# An antibody interface on a bacterial DNA ligase

A methionine near the end of a helix is the landmark of this site on a bacterial DNA ligase, and both chains of the starting antibody Fv close around it. Structures and outcomes here all come from computation, not from experiment.

Target sequence: MNINDLGKELRRMYDDGKVRKEQVAMIHLFAIKYADEIIMQDEKQNRVFEQILRYAELNNSYKTELSKGLKLASYVEIKKDI

Starting Fv: VH: EVQLVESGGGLVKPGGSLKLSCTASGFTFHEENLSWVRQTPEKRLEWVAFILADNDNTYYPDTVKGRFTISRDNAENTLYLQMSSLKSEDTAIYYCARGKIFRRSYWGLGTTLTVSS VL: DIQMTQSPSSLSASLGGRVTITCKASQDIDGLLAWYQHKPGKGPRLLIHYAFRLEPGIPSRFSGSGSGRDYSFSISNLEPEDVATYYCLQLGQRMSFGAGTKLELK

Modelled complex:
């Protein structure tokens, strides 16, 4: 997936969480699920986060939540398709 | 018990081709991200290929892009590395590894490729 | 691409001693750094991920620290089994390894 695809996926997951007031939790789950795809982008991680958020049409302040989710990926495995 | 066993290494002339295999057991193979990493004679480690479980997306460094192809056969629990247009700088011990790239906890013992006239 | 400068290239230390290995990245990598141990005839072994997080089963005498561009790895109370080559791995932009540090006992 390229950065545009990742941004669209983040938007989808963010909106899915909206009805449950779990938007930030879904940002964390996105970063966990796509951790390796995010790391493998040919760009610095901070720039990758900024571009993902831009394509997702989400506030740039959510970079912190993407970073937290990426670092959580070492502790968790996703049990359910999301 | 988790096992990763590489095979298919050998001596090849420059410009030649070779296919490496990594047979896996003791875990759910199709759920795992997989890597090839090599150790050069100078003892440097270099990643050479990465494949995702979910969508089989593949990634390569520029040094091998277009020459190397990573693939997986989930029915045979086997990871492959097809190498072509081999160069002397491809001489290395090749390891397969399983897991997310920030936490590759399981590695094979390696198979040796020598590219020499 | 991000270059990793790993120092020193080799170390010699006494049993029970302490050693420190450093990796400096050419750019800020925000703690996205791992430490690996490699012994001849074996595959690499992950010791530490995200700069300071020990893998399960790794003794607490191994530690990592650092931020930004500058990272350190230390072994205290050195044991004979610690004879190996140690590598950092950056994950700030794709991945690349440091050149390695060969540890020997006196």
């Amino acid at each position: 997936m390229n950065i545009n695809d990742l941004g669209k996926e983040l938007r989808r997951m963010y909106d899915d969480g909206k009805v449950r007031k779990e938007q930030v939790a879904m940002i964390h789950l996105f970063a966990i699920k796509y951790a390796d795809e995010i790391i493998m982008q040919d760009e610095k991680q901070n720039r990758v986060f900024e571009q993902i958020l831009r394509y997702a049409e989400l506030n740039n302040s959510y970079k912190t939540e993407l970073s937290k989710g990426l670092k959580l990926a070492s502790y968790v495995e996703i049990k359910k398709d999301i | 018990e988790v096992q990763l066993v590489e095979s298919g290494g050998g001596l090849v002339k420059p410009g030649g081709s070779l296919k490496l295999s990594c047979t896996a057991s003791g875990f759910t193979f199709h759920e795992e991200n997989l890597s090839w990493v090599r150790q050069t004679p100078e003892k440097r480690l270099e990643w050479v290929a990465f494949i995702l479980a979910d969508n089989d997306n593949t990634y390569y460094p520029d040094t091998v892009k277009g020459r190397f192809t990573i693939s997986r056969d989930n029915a045979e629990n086997t990871l492959y590395l097809q190498m072509s247009s081999l160069k002397s700088e491809d001489t290395a011990i090749y390891y397969c590894a399983r897991g997310k790239i920030f936490r590759r906890s399981y590695w094979g013992l390696g198979t040796t490729l020598t590219v020499s006239s | 691409d991000i270059q990793m400068t790993q120092s020193p290239s080799s170390l010699s230390a006494s049993l029970g001693g302490r050693v420190t290995i450093t990796c400096k990245a050419s750019q800020d990598i925000d703690g996205l750094l791992a430490w690996y141990q490699h012994k001849p005839g074996k595959g690499p072994r992950l010791l530490i991920h995200y700069a300071f997080r020990l893998e399960p089963g790794i003794p607490s005498r191994f530690s990592g620290s650092g931020s930004g561009r500058d990272y350190s790895f230390s072994i205290s109370n050195l044991e004979p089994e610690d004879v190996a080559t140690y590598y950092c791995l950056q994950l700030g932009q794709r991945m690349s390894f440091g050149a390695g540090t060969k540890l020997e006992l006196k």

Antibody residues carry H: for the heavy chain or L: for the light, numbered sequentially along each chain. Unprefixed residues, such as that methionine, M40, belong to the target. Each mutant is built on, and compared with, the template, the best design so far.

## CDR-H3 between the helices

The first mutant changes F to L at position H:102, where the ring lies against A35, I39, A73 and S74. Predicted binding is stronger, and this becomes the template. The leucine keeps only the I39 contact, while H:K100 gains hydrogen bonds to the backbone of A73 and V76. A less bulky, aliphatic side chain may let the loop settle better.

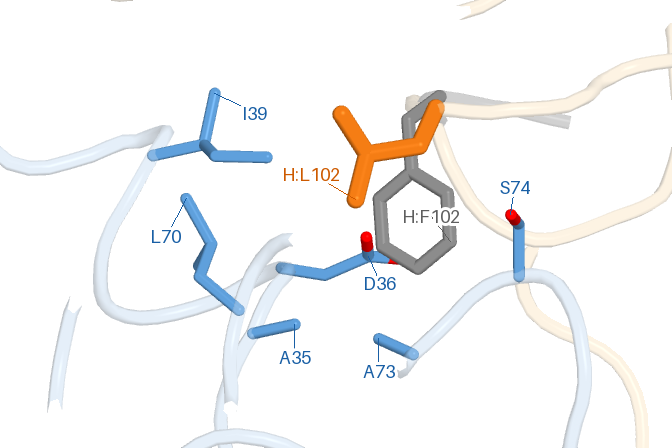
F to L at H:102 near A35, I39, A73 and S74, with the old side chain gray, the new one orange and target residues blue. Dashes in these pictures mark polar contacts in a single prediction; a bond that most other predictions lack is treated as absent in the text.

## CDR-H2 along D36, E37 and M40

H:N57 hydrogen-bonds to E37. Changing N to S at position H:57 is predicted to be tolerated, with no gain, so the template stays. Serine bonds to the backbone of M1 instead, and H:N55 and H:Y59 also lose their bonds to E37. That network seems dispensable, or at least replaceable.

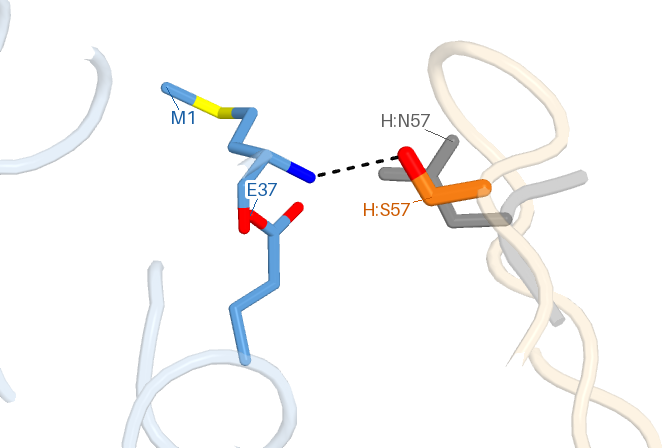
N to S at H:57, with M1 and E37.

The next edit is Y to R at position H:59, whose tyrosine bonds to E37 and rests against M40. Predicted affinity falls sharply. Arginine still touches M40 but forms no salt bridge with E37. Since losing the E37 bond cost little in the previous mutant, the missing aromatic ring or the added charge is the likelier cause.

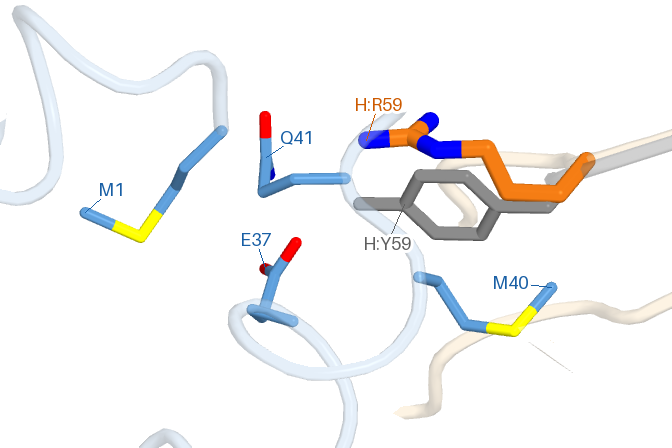
Y to R at H:59, with M1, E37, M40 and Q41.

One mutant combines F to Y at position H:50, L to T at H:52 and D to T at L:30. The original residues respectively cover D36 and M40, lean on E37, and bond to S67 and K71, including a salt bridge to the lysine. It underperforms in silico. H:Y50 adds a hydrogen bond to D36, but both threonines only graze the target. Their lost contacts may outweigh the new bond, though no edit is isolated.

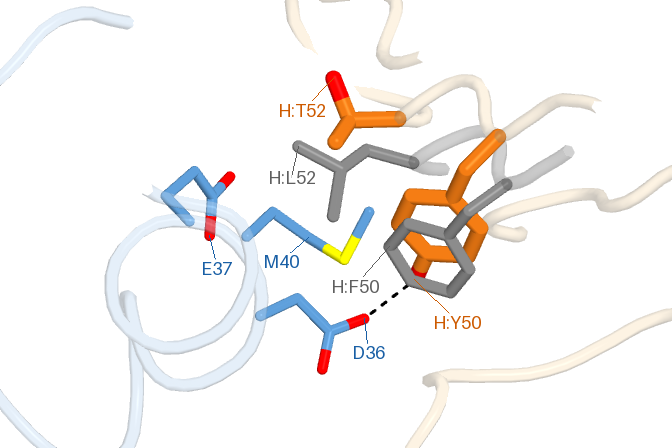
F to Y at H:50 and L to T at H:52, with D36, E37 and M40.

A single edit, F to K at position H:50, replaces the ring over D36 and M40. This is predicted to be severely damaging. Lysine keeps both contacts and forms a salt bridge with D36, but CDR-H3 loses hydrogen bonds to the backbone of A73, S74 and V76. The salt bridge probably cannot repay the cost of burying a charge beside M40.

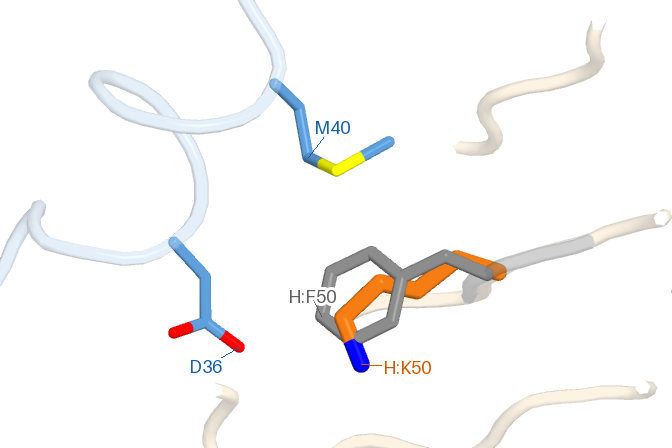
F to K at H:50, with D36 and M40.

## CDR-H3 and the light-chain loops

H:L102 sits against I39. With L to M at position H:102, predicted affinity is about the same, and leucine stays. Methionine merely brushes I39, L70 and S74. Either aliphatic residue apparently suits this spot better than the original ring.

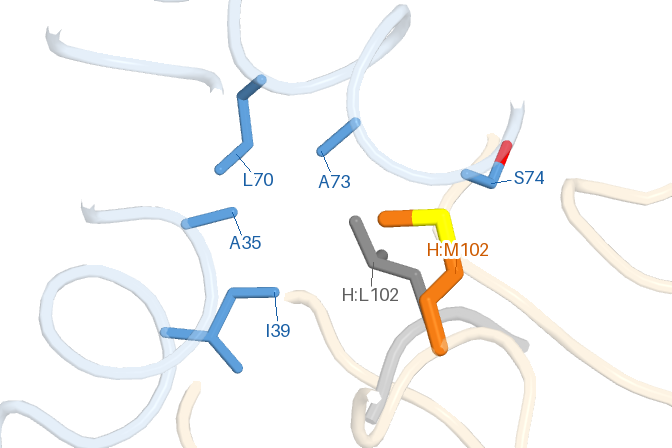
L to M at H:102, with A35, I39, L70, A73 and S74.

The next mutant has K to A at position H:100, I to T at H:101 and L to E at L:32. In the template, the lysine bonds to the backbone of A73 and V76, the isoleucine contacts D36, I39 and M40, and the leucine meets L70. Predicted binding is far weaker. The model cannot place this Fv reliably, so there are no new contacts to read. Removing the lysine, trimming a hydrophobe and putting a charge near L70 could each contribute.

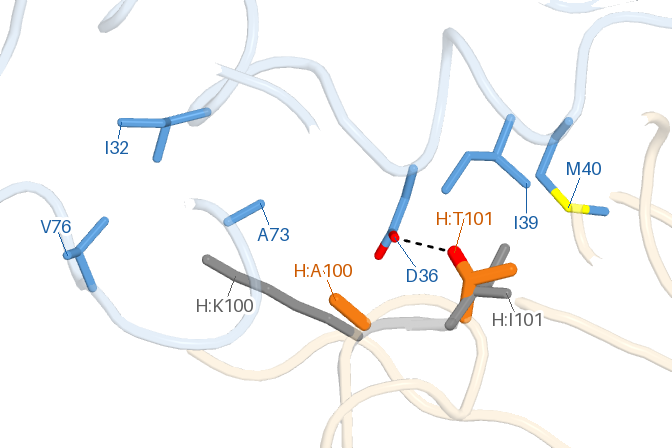
K to A at H:100 and I to T at H:101, with I32, D36, I39, M40, A73 and V76.

In the light chain come H to G at position L:49, G to E at L:92 and R to T at L:94. The histidine bonds to Y75, the glycine to the Q45 backbone, and the arginine to the backbone of I39 and M40 while touching M40 and D42. The set is predicted to be tolerated and leaves the template unchanged. L:G49 loses steady contact, L:E92 adds contacts with K44 and Q45, and L:T94 keeps the I39 backbone bond and still touches M40 and D42. Gains and losses may cancel.

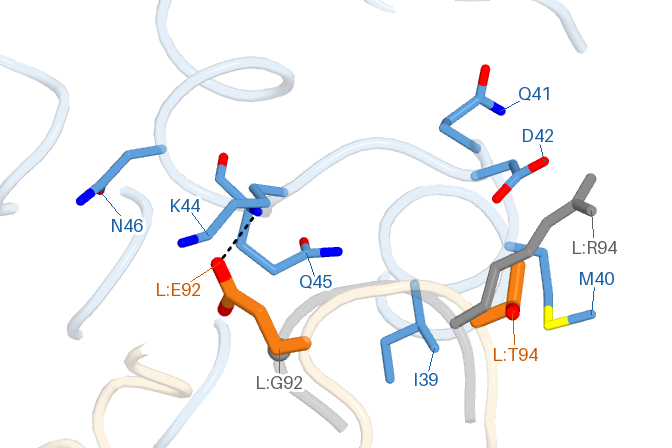
G to E at L:92 and R to T at L:94, with I39, M40, D42, K44 and Q45.

Another mutant changes R to Y at position L:94, the residue bonded to the backbone of I39 and M40. Predicted affinity is lower. Tyrosine still meets M40 and D42 but loses both bonds. Threonine kept the one to I39, which suggests that this backbone pairing matters more than the positive charge.

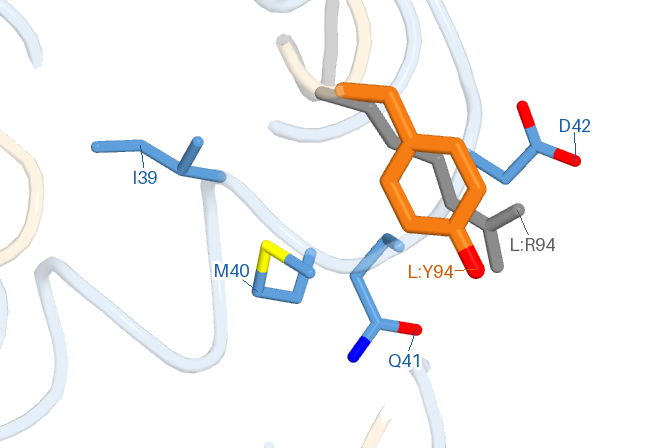
R to Y at L:94, with I39, M40, Q41 and D42.

Y to R at position H:59 is next paired with R to W at both H:103 and L:53. The tyrosine contacts E37 and M40, while the arginines bond to the S74 backbone and to Y75, respectively. This mutant underperforms badly in silico. H:R59 touches M40 and bonds to its backbone, H:W103 lies on S74, and L:W53 spreads over K71, L72 and Y75. The H:59 edit alone brings a large predicted loss, so the tryptophans cannot be judged.

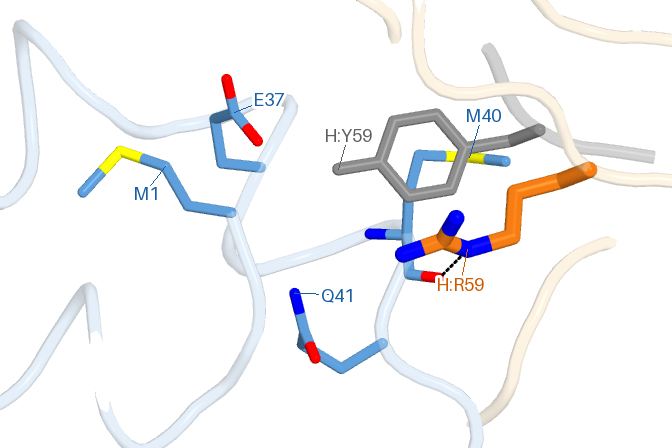
Y to R at H:59, with M1, E37, M40 and Q41.

L:G92 meets the target through a backbone hydrogen bond with Q45. Changing G to Y at position L:92 is predicted to be advantageous, and the edit joins the template. Tyrosine keeps a bond to Q45, lies against that residue and bonds to the N46 backbone. It probably fills space that glycine leaves empty.

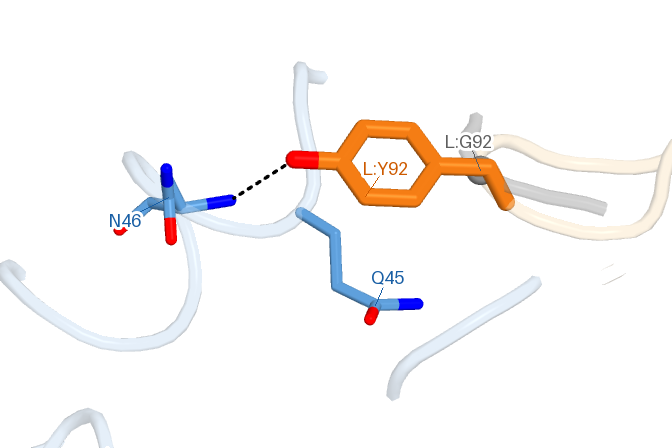
G to Y at L:92, with Q45 and N46.

The following mutant carries G to Q at position H:99, Y to F at L:50 and L to Y at L:91. The glycine skims D36, the tyrosine contacts K71 and Y75 and bonds to the K71 backbone, and the leucine brushes I39 and Q45. Predicted affinity falls steeply. L:Y91 engages I39 and Q45, and H:Q99 adds little. L:F50 retains only a nonpolar contact with K71, and the salt bridge from L:D30 disappears. A looser hold on K71 is one possible cause among these edits.

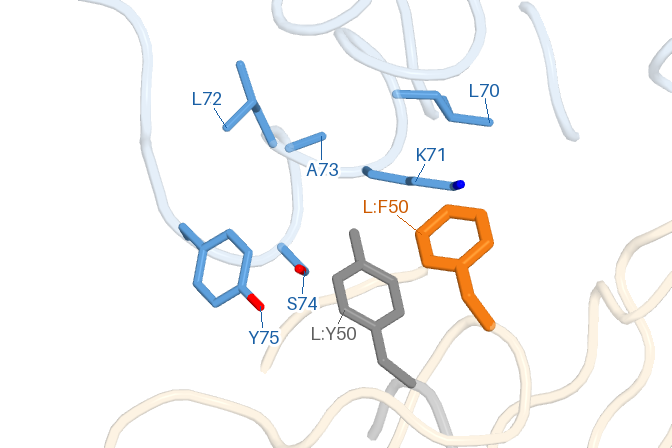
Y to F at L:50, with L70, K71, S74 and Y75.

## CDR-H3 around D36, A73 and V76

In the current template, H:K100 only grazes I32, D36, A73, V76 and E77. Changing K to V at position H:100 is predicted to be highly damaging. Valine makes no lasting contact, and the bonds from H:I101 to D36 and from H:R103 to S74 vanish. The lysine's own contacts hardly explain this, but it may support the loop's shape or complement the nearby acidic residues.

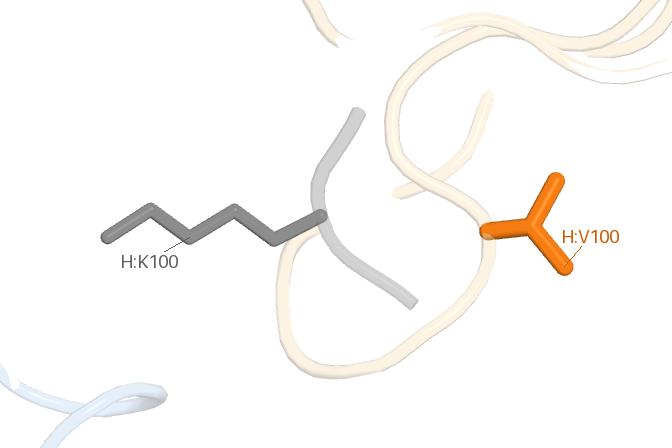
K to V at H:100, with the old binder overlaid on the new pose and no target residue near enough to draw.

Next come K to T at position H:100, I to L at H:101 and Q to N at L:93. The lysine lightly contacts the residues just named, the isoleucine meets D36, I39 and M40, and the glutamine touches E43. Predicted binding is weaker. H:T100 just reaches D36, and H:L101 preserves the isoleucine's contacts. L:N93 bonds to Q41, E43 and Q45, but L:Y92 loses its hydrogen bonds. Given the valine result, removing the lysine is a plausible cause.

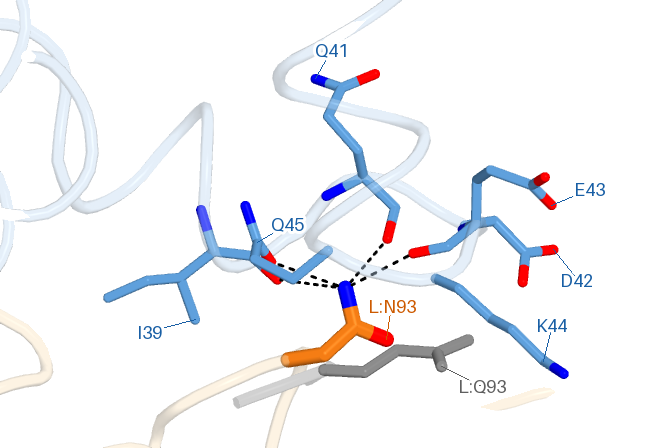
Q to N at L:93, with Q41, E43, K44 and Q45.

Another mutant makes I to N at position H:101, R to L at L:53 and L to V at L:91. The isoleucine lies against D36, I39 and M40, the arginine bonds to Y75, and the leucine skims I39 and Q45. It outperforms the template in silico and replaces it. H:N101 keeps its backbone bond to D36 and adds bonds to the backbone of A73 and V76. L:L53 rests on S74 and Y75, L:V91 grazes I39, and H:E31 gains a salt bridge with K80. The asparagine's amide seems well matched to the target backbone, but credit belongs to the edits as a group.

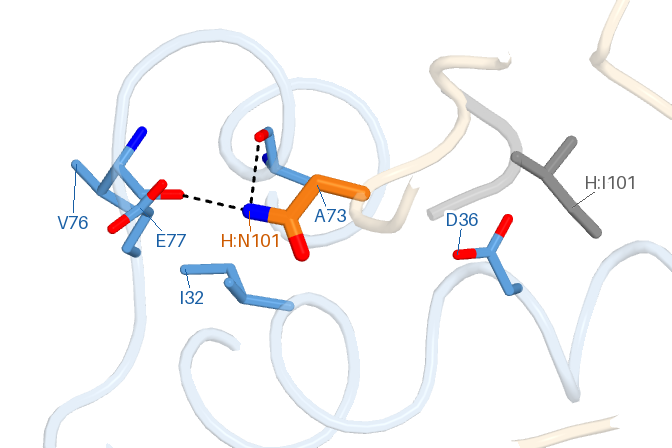
I to N at H:101, with the old binder overlaid on the new pose, near I32, D36, A73, V76 and E77.

## CDR-H2 beside M1

H:N55 has only glancing contact with M1 and E37. After N to D at position H:55, predicted affinity is essentially unchanged, and the edit is not kept. Aspartate has no steady partner, which suggests a peripheral position.

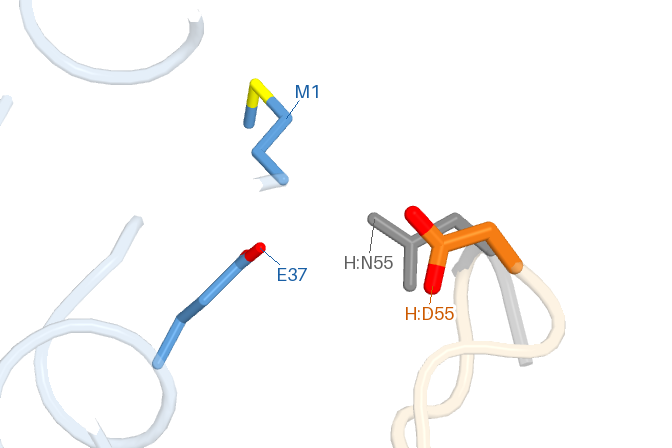
N to D at H:55, with M1 and E37.

## The whole interface

The best design carries H:N101, H:L102, L:L53, L:V91 and L:Y92. Its predicted binding is far stronger than that of the starting Fv, and its interface is modelled with confidence.

Final Fv: VH: EVQLVESGGGLVKPGGSLKLSCTASGFTFHEENLSWVRQTPEKRLEWVAFILADNDNTYYPDTVKGRFTISRDNAENTLYLQMSSLKSEDTAIYYCARGKNLRRSYWGLGTTLTVSS VL: DIQMTQSPSSLSASLGGRVTITCKASQDIDGLLAWYQHKPGKGPRLLIHYAFLLEPGIPSRFSGSGSGRDYSFSISNLEPEDVATYYCLQVYQRMSFGAGTKLELK

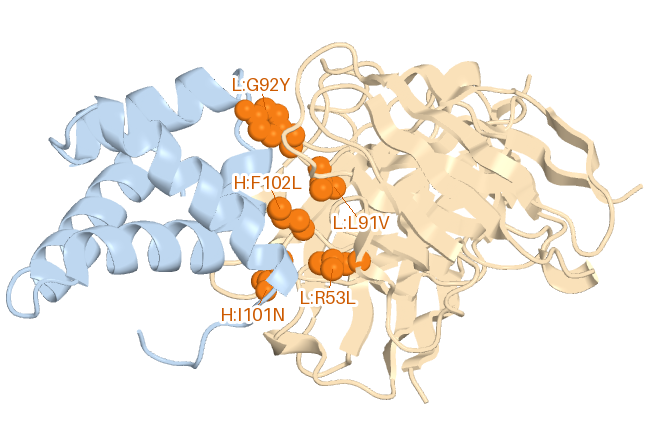
The final complex, with the target pale blue, the binder pale orange and side chains that differ from the start as orange spheres.

The predictions favor a largely nonpolar, aromatic surround for M40, supplied by H:W47, H:F50, H:Y59 and L:M95, with L:94 pairing to the I39 backbone. D36 takes its polar partners from H:N33, H:R104 and the CDR-H3 backbone. That loop does best with lysine at H:100 and an aliphatic residue at H:102, against I39.

On the light-chain side, the predictions favor tyrosine at L:92 beside Q45, and keeping L:D30, L:L32 and L:Y50 around L70 and K71. Asparagine at H:101, leucine at L:53 and valine at L:91 are supported only together, while H:55 and H:57 accept the small polar swaps tried.

They disfavor positive charges at H:50 or H:59 despite the acidic neighbors, short side chains at H:100, and tyrosine at L:94.